Mutating a minibinder against a Coprobacillaceae BRCT domain

The binder covered a surface of helices, loops and a short piece of strand on a BRCT domain-containing protein from Coprobacillaceae. This patch was rich in lysine and arginine, with aromatic and small polar residues between them.

Target sequence: MNIYPFAFDEIFDIDLTGKFVVTGLFTSMRRSDVVHYIYSHGGTVLSAPTRATDYLIVGGEKSKTWKYGQYGTKIRKGLDLREKDEKILIISEEDFMRCIGG

Starting binder, 92 residues: QTLDEMIAKYDIDNLPPELENDLYVGEDIADEYFYLLEQGMSKDDAVKSIFGIFRKAGTKISKEVRDAILDKARNGITKRGMMQIFLALIAQ

Modelled complex:
Amino acid sequence: MNIYPFAFDEIFDIDLTGKFVVTGLFTSMRRSDVVHYIYSHGGTVLSAPTRATDYLIVGGEKSKTWKYGQYGTKIRKGLDLREKDEKILIISEEDFMRCIGG
Amino acid sequence: QTLDEMIAKYDIDNLPPELENDLYVGEDIADEYFYLLEQGMSKDDAVKSIFGIFRKAGTKISKEVRDAILDKARNGITKRGMMQIFLALIAQ
């Protein structure tokens, strides 16, 4: 179930050697473990979305996310890039975990 | 309880796993503060907007703590400093 006012991009595979931004709160893995996983497979984690970003992964935790607000600046920047037809894919934690077998 | 006492309860470089989400909420709120400054908002107004986030969430902040946060913002607080404050508010 998507609690955000935007649609995620659907993916069936993932290039773990790409450039990532990770945001939001996670349920399946700790966010720090997601970052480690990406680095251990040759990828890079950026501090914010840019035109070079391949993926923005958004955590799927809902209750604390609802408590403290909507969505932050990283999501806003990712949406702006996607609207401009940049390569960034905005993906859910669920799809990320499915792609890596988690 | 003073702001300094609240912050001292936590070491953001060695957090137990159950507090990681609180730290990331704190980071998102810190990012919002600096975004508001980037958009031209004054430090005072940006802090007041951040207090609005906590008020909507039902997180109480005493007047003493609010005044201390405002003072730190006026003196040029870093993102790490805001993260420490917000973690303490969220985890309380």

Every structure and binding outcome here was computed, and none was checked by experiment. Each step mutated the best design up to that point, called the baseline, and was compared with it.

Step 1. With isoleucine in place of Asp22, the binder was predicted to hold the target far more loosely than the baseline did. Asp22, in the binder's second helix, had formed a salt bridge with target Lys64. Isoleucine cannot pair with a charge, which may have contributed, but the variant had no reliable docked structure to inspect.

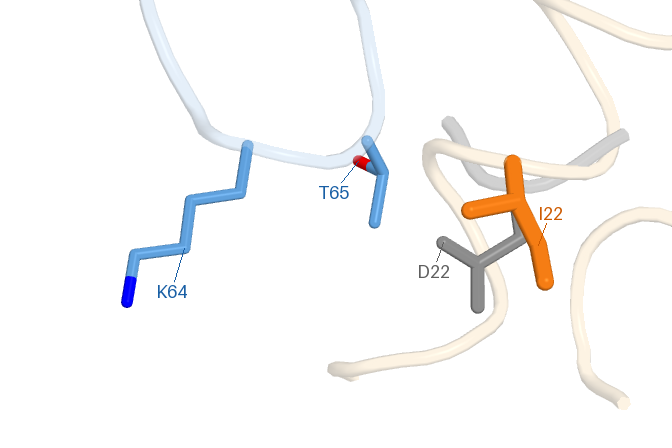
Isoleucine in place of binder Asp22 near target Lys64 and Thr65, with the old side chain gray, the new one orange and target residues blue. Throughout, dashed lines are the polar contacts of just the one model drawn; a bond that most other predictions lack is treated as absent in the text.

Step 2. Carrying aspartate in place of Glu32, the binder was predicted to bind better, and this became the baseline. The glutamate, also in the second helix, had reached target Arg76. The shorter aspartate instead rested against target Thr73 and hydrogen bonded to its side chain and backbone. Binder Asp28 gained hydrogen bonds to target Thr23 and the Gly24 backbone, while binder Glu20 lost its bond to target Ser32 and binder Glu27 its bridge to target Lys74. A closer polar fit seemed to outweigh those losses.

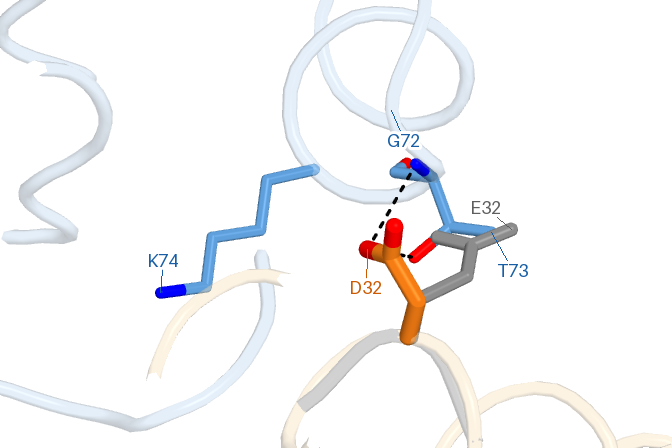
Aspartate in place of binder Glu32 by target Gly72, Thr73 and Lys74, with the old binder laid onto the new pose.

Step 3. Tryptophan in place of Glu27 sharply lowered the binder's predicted affinity. This second-helix glutamate had paired with target Arg31, and the variant could not be placed with confidence. A bulky neutral ring was presumably a poor substitute for an acid beside that arginine.

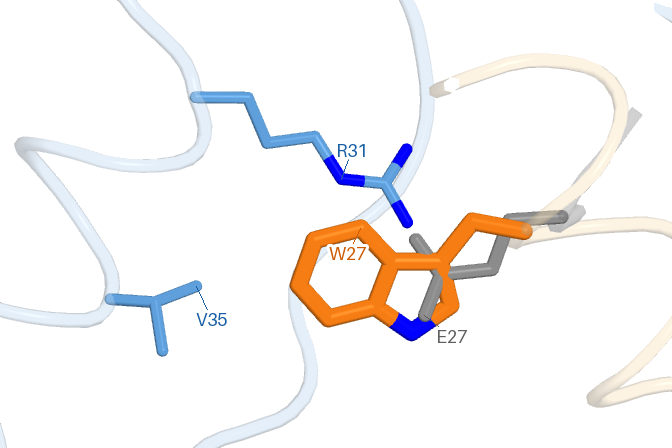
Tryptophan in place of binder Glu27, with target Arg31 and Val35.

Step 4. With leucine in place of Val25, the modelled grip was looser than the baseline's. The valine had sat on the second helix against target Leu25 and Tyr68. Leucine kept the tyrosine but traded target Leu25 for Lys64, and binder Asp28 stopped packing against target Thr23. The longer side chain probably fitted this hydrophobic spot less neatly.

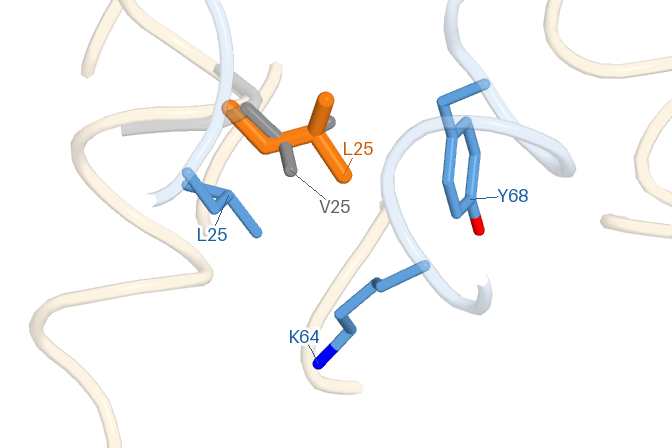
Leucine in place of binder Val25 among target Leu25, Lys64 and Tyr68.

Step 5. Carrying glutamate in place of Asp28, the binder was expected to bind worse. From the second helix, the aspartate had hydrogen bonded to target Thr23 and the Gly24 backbone and bridged to target Arg31 and Lys74. Glutamate kept only the Thr23 bond, and binder Asp31 also lost target Lys74. Although the two contacts from binder Glu20 and Glu27 lost in step 2 returned, one extra methylene apparently put the charge out of register.

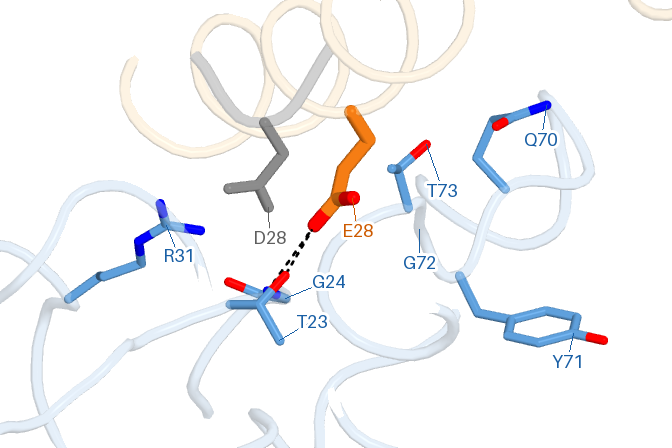
Glutamate in place of binder Asp28, with target Thr23, Gly24, Arg31 and Gln70 through Thr73.

Step 6. Lysine in place of Glu20 greatly reduced the computed affinity. This second-helix glutamate had made a salt bridge with target Arg30, whereas lysine found no lasting partner. Reversing the charge likely turned attraction into repulsion.

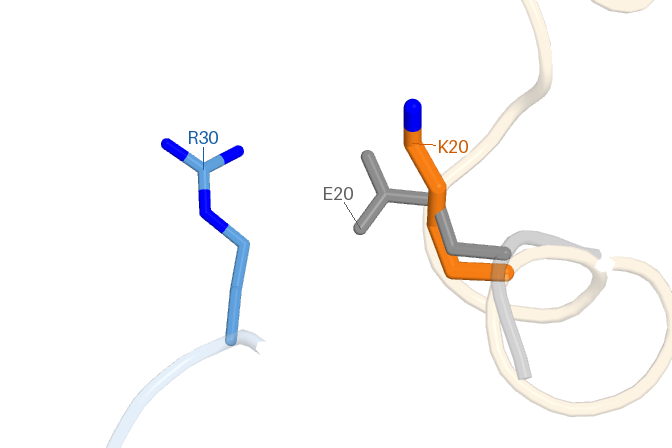
Lysine in place of binder Glu20 near target Arg30.

Step 7. With tryptophan in place of Phe54 and arginine in place of Thr59, the binder was predicted to hold on more tightly, and both mutations entered the baseline. Phe54, in a loop, had leaned on target Tyr68, and Thr59, in the fourth helix, had hydrogen bonded to it. The tryptophan only grazed Tyr68, and the arginine made no consistent contact. Elsewhere, binder Val25, Asp32 and Ile53 picked up target Trp66, Gly72 and Tyr71, respectively, while binder Val25 and Ile90 left Tyr68 and binder Asp22 lost its salt bridge. The mutated residues' own contacts did not explain the gain, and neither could be credited alone.

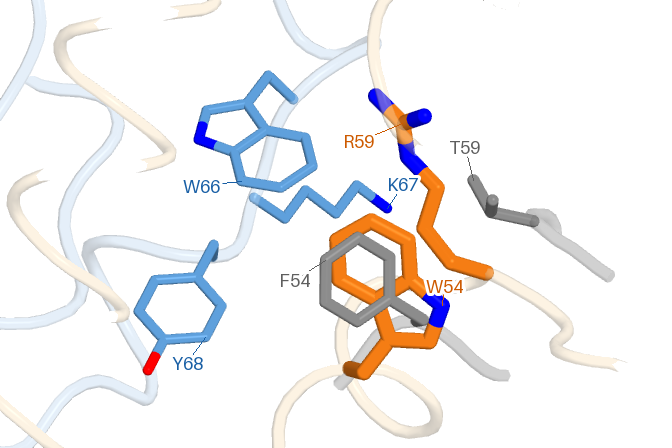
Tryptophan in place of binder Phe54 and arginine in place of binder Thr59, with target Trp66, Lys67 and Tyr68.

Step 8. Carrying lysine in place of Glu20 and valine in place of Ile29, the binder was predicted to bind far worse. These second-helix residues had bridged to target Arg30 and packed against target Tyr68, respectively, and no trustworthy complex emerged without them. The lysine had already been costly alone, so the valine's effect remained unknown.

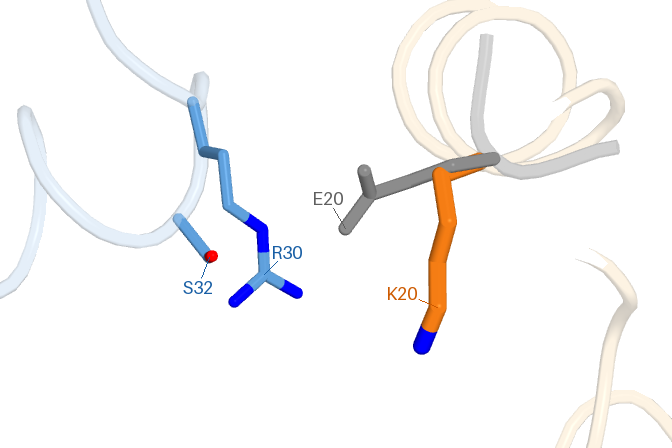
Lysine in place of binder Glu20 near target Arg30 and Ser32, with the variant laid onto the earlier pose.

Step 9. Threonine in place of Val25 cut the predicted affinity steeply. The valine had nestled against target Leu25 and Trp66, but threonine merely brushed target Leu25, Ser63 and Thr65. The binder shifted, losing packing against target Ala48, Gly72 and Thr73. Threonine is about valine's size, so together with step 4 this suggested that the site needed both a compact shape and a nonpolar surface.

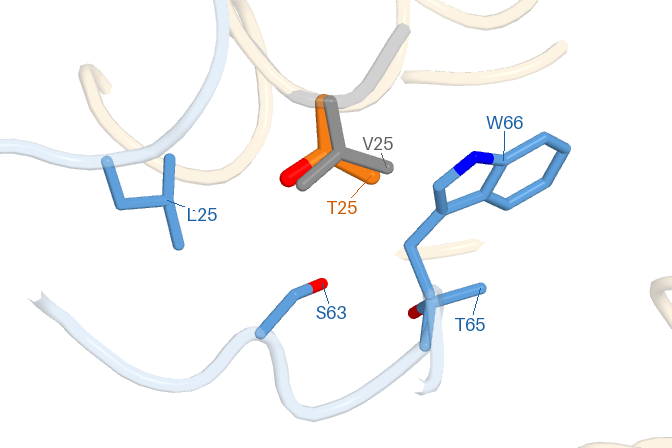
Threonine in place of binder Val25, with target Leu25, Ser63, Thr65 and Trp66.

Step 10. With serine in place of Asp31 and arginine in place of Tyr35, the expected hold was far looser. On the second helix, Asp31 had touched target Ser47 and paired with target Lys74, while Tyr35 had lain across target Ala48, Thr73 and Lys77. The variant's placement was uncertain. Removing an acid and adding a base beside two lysines was plausibly unfavorable, though the two effects could not be separated.

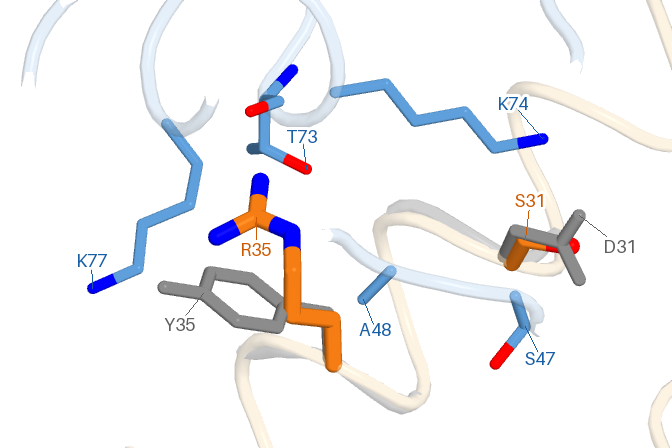
Serine in place of binder Asp31 and arginine in place of binder Tyr35 near target Ser47, Ala48, Thr73, Lys74 and Lys77, with the variant laid onto the earlier pose.

Step 11. Carrying aspartate in place of Tyr35, the binder bound far worse in the prediction. The aspartate still touched target Thr73 and Lys77, and even formed a salt bridge with the lysine, but it no longer reached target Ala48. Binder Leu36 and Ile53 also lost their packing against target Thr73 and Tyr71. The ring's broad surface seemed to be worth more than a complementary charge.

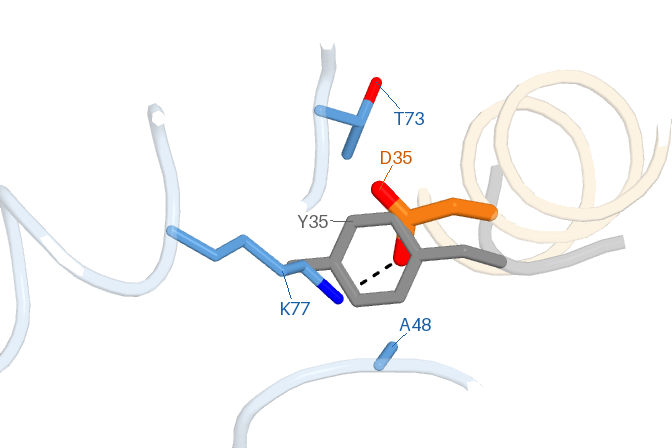
Aspartate in place of binder Tyr35, with target Ala48, Thr73 and Lys77.

Step 12. Valine in place of Ala57 raised the predicted affinity and was kept in the baseline. The alanine, in the fourth helix, had touched target Lys67 and Tyr68, while valine touched only Tyr68. As the binder shifted, its Val25 moved from target Trp66 back to Tyr68 and its Trp54 gained target Gly72, though its Leu36 and Ile53 left target Thr73 and Tyr71. Better hydrophobic packing around Tyr68 may have been the benefit.

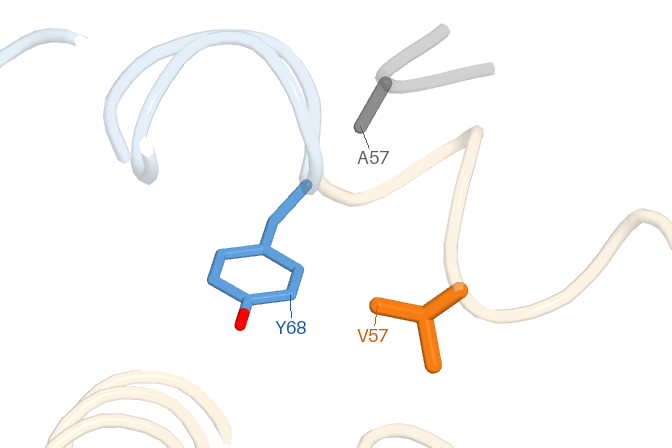
Valine in place of binder Ala57 beside target Tyr68, with the old binder laid onto the new pose.

Step 13. With aspartate in place of Asn21 and phenylalanine in place of Trp54, the binder was modelled as holding on far more loosely. Position 21, in the second helix, stayed against target Leu25. The tryptophan had covered target Tyr68 and Gly72, but phenylalanine kept no stable contact, and the displaced binder's Asp32 also left Gly72. Either the smaller ring or the new charge beside a leucine could have been responsible.

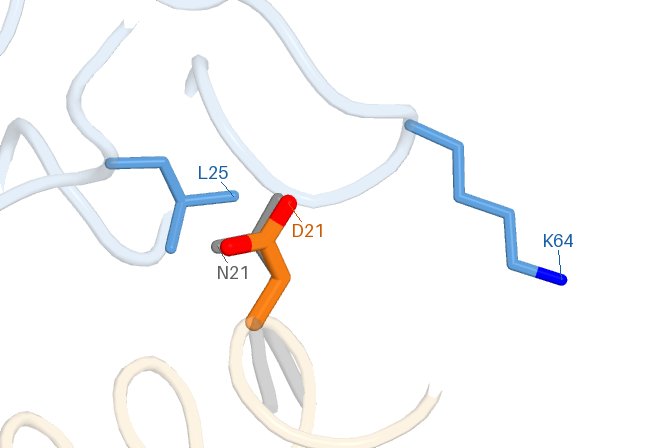
Aspartate in place of binder Asn21, with target Leu25 and Lys64.

Step 14. Carrying alanine in place of Ile53 and arginine in place of Lys56, the binder was predicted to bind much worse. Ile53, in the third helix, had packed against target Arg76, which alanine did not reach. Lys56, in the fourth, had lain along target Trp66, Lys67 and Tyr68 and hydrogen bonded to the Trp66 backbone. Arginine kept the charge but hardly touched Tyr68, and the binder moved. Lost packing at either position could have accounted for the drop.

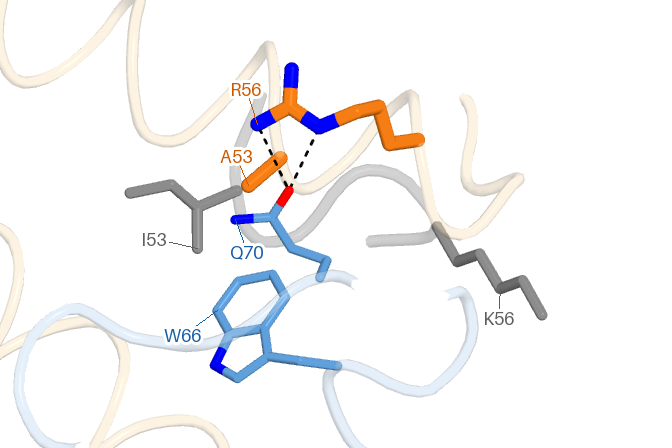
Alanine in place of binder Ile53 and arginine in place of binder Lys56, with target Trp66 and Gln70 and the old binder laid onto the new pose.

Step 15. Isoleucine in place of Glu20, together with lysine in place of Ile53, greatly decreased the expected affinity. The pair removed the acid facing target Arg30 and put a positive charge where isoleucine had met target Arg76. Both looked electrostatically unfavorable, but no dependable complex was available to confirm that.

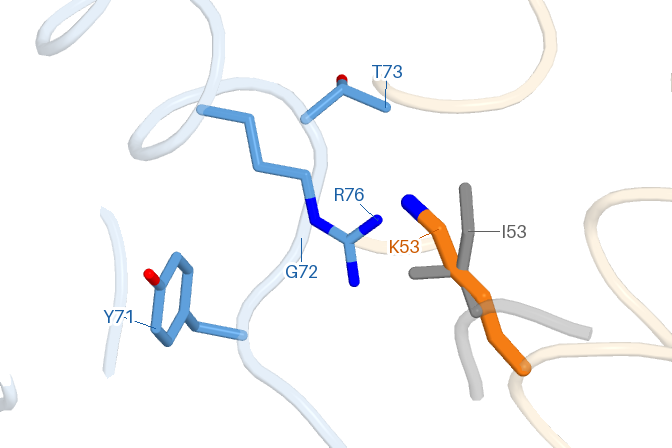
Lysine in place of binder Ile53 near target Tyr71, Gly72, Thr73 and Arg76, with the variant laid onto the earlier pose.

Step 16. With phenylalanine in place of Trp54 as the only mutation, the predicted hold was looser. The smaller ring kept target Tyr68 but lost Gly72. The binder shifted, its Val25 trading Tyr68 for target Trp66 while its Ile29 and Asp32 gained contacts with Tyr68. Tryptophan's wider reach therefore seemed useful on this baseline, and the steeper fall in step 13 suggested an added cost from aspartate at binder position 21.

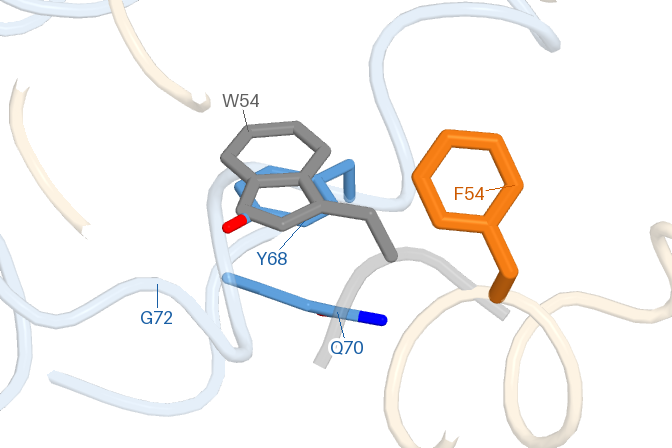
Phenylalanine in place of binder Trp54, with target Tyr68, Gln70 and Gly72.

Step 17. Carrying phenylalanine in place of Trp54 and aspartate in place of Lys56, the binder was computed to bind far worse. The pose changed, the ring moved from target Tyr68 and Gly72 to Trp66, and the aspartate kept none of the lysine's contacts. The drop exceeded that of step 16, implying that the lysine's length and backbone hydrogen bond mattered even against a basic target.

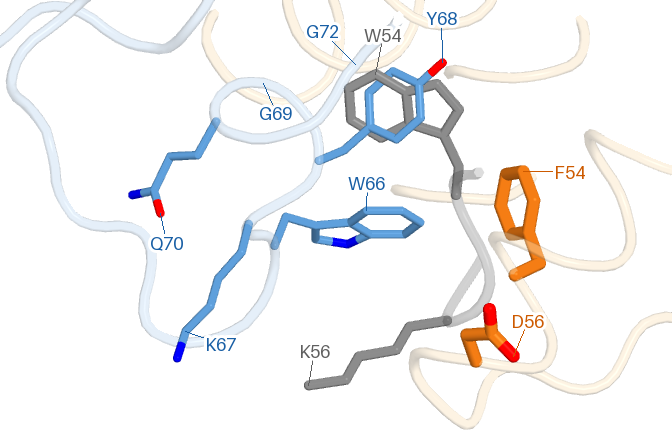
Phenylalanine in place of binder Trp54 and aspartate in place of binder Lys56, with target Trp66 through Gln70 and Gly72.

The best design came from step 12 and carried Asp32, Trp54, Val57 and Arg59. Its modelled interface was confident, and it was predicted to bind far better than the starting binder.

Final sequence: QTLDEMIAKYDIDNLPPELENDLYVGEDIADDYFYLLEQGMSKDDAVKSIFGIWRKVGRKISKEVRDAILDKARNGITKRGMMQIFLALIAQ

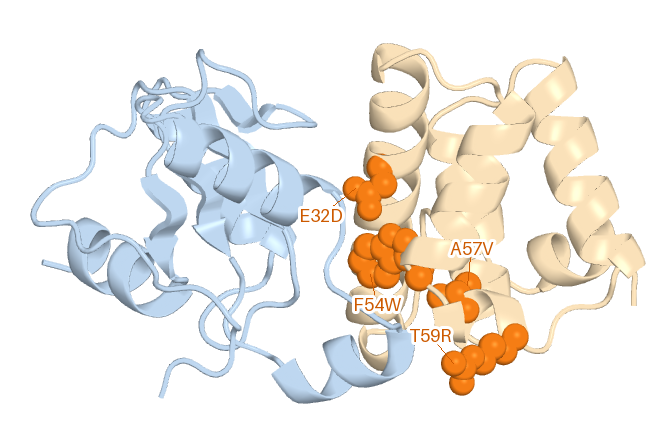
The whole final complex, with the target pale blue, the binder pale orange and the side chains that differ from the start as orange spheres.

Overall, the predictions favored a binder whose second helix presented well-placed acids: Glu20 toward target Arg30, Glu27 toward target Arg31, and short aspartates at 28 and 32 for the target's Thr23, Gly24, Thr73 and Lys74. Binder Asp22 was also worth keeping, as perhaps was Asp31. Around target Leu25, Tyr68 and Gly72, they favored valine at binder positions 25 and 57 and tryptophan at 54. Binder Tyr35 supplied a broad ring over target Ala48, Thr73 and Lys77, while the support for binder Ile53 and Lys56 came only from paired mutations.

The predictions went against reversing the charge at binder position 20, replacing the acids at 22 or 27 with hydrophobic residues, lengthening those at 28 or 32, and making position 25 larger or polar. They also disfavored adding acids simply because the target was basic, since aspartate at binder position 35, and probably at 21 and 56, cost more than it returned.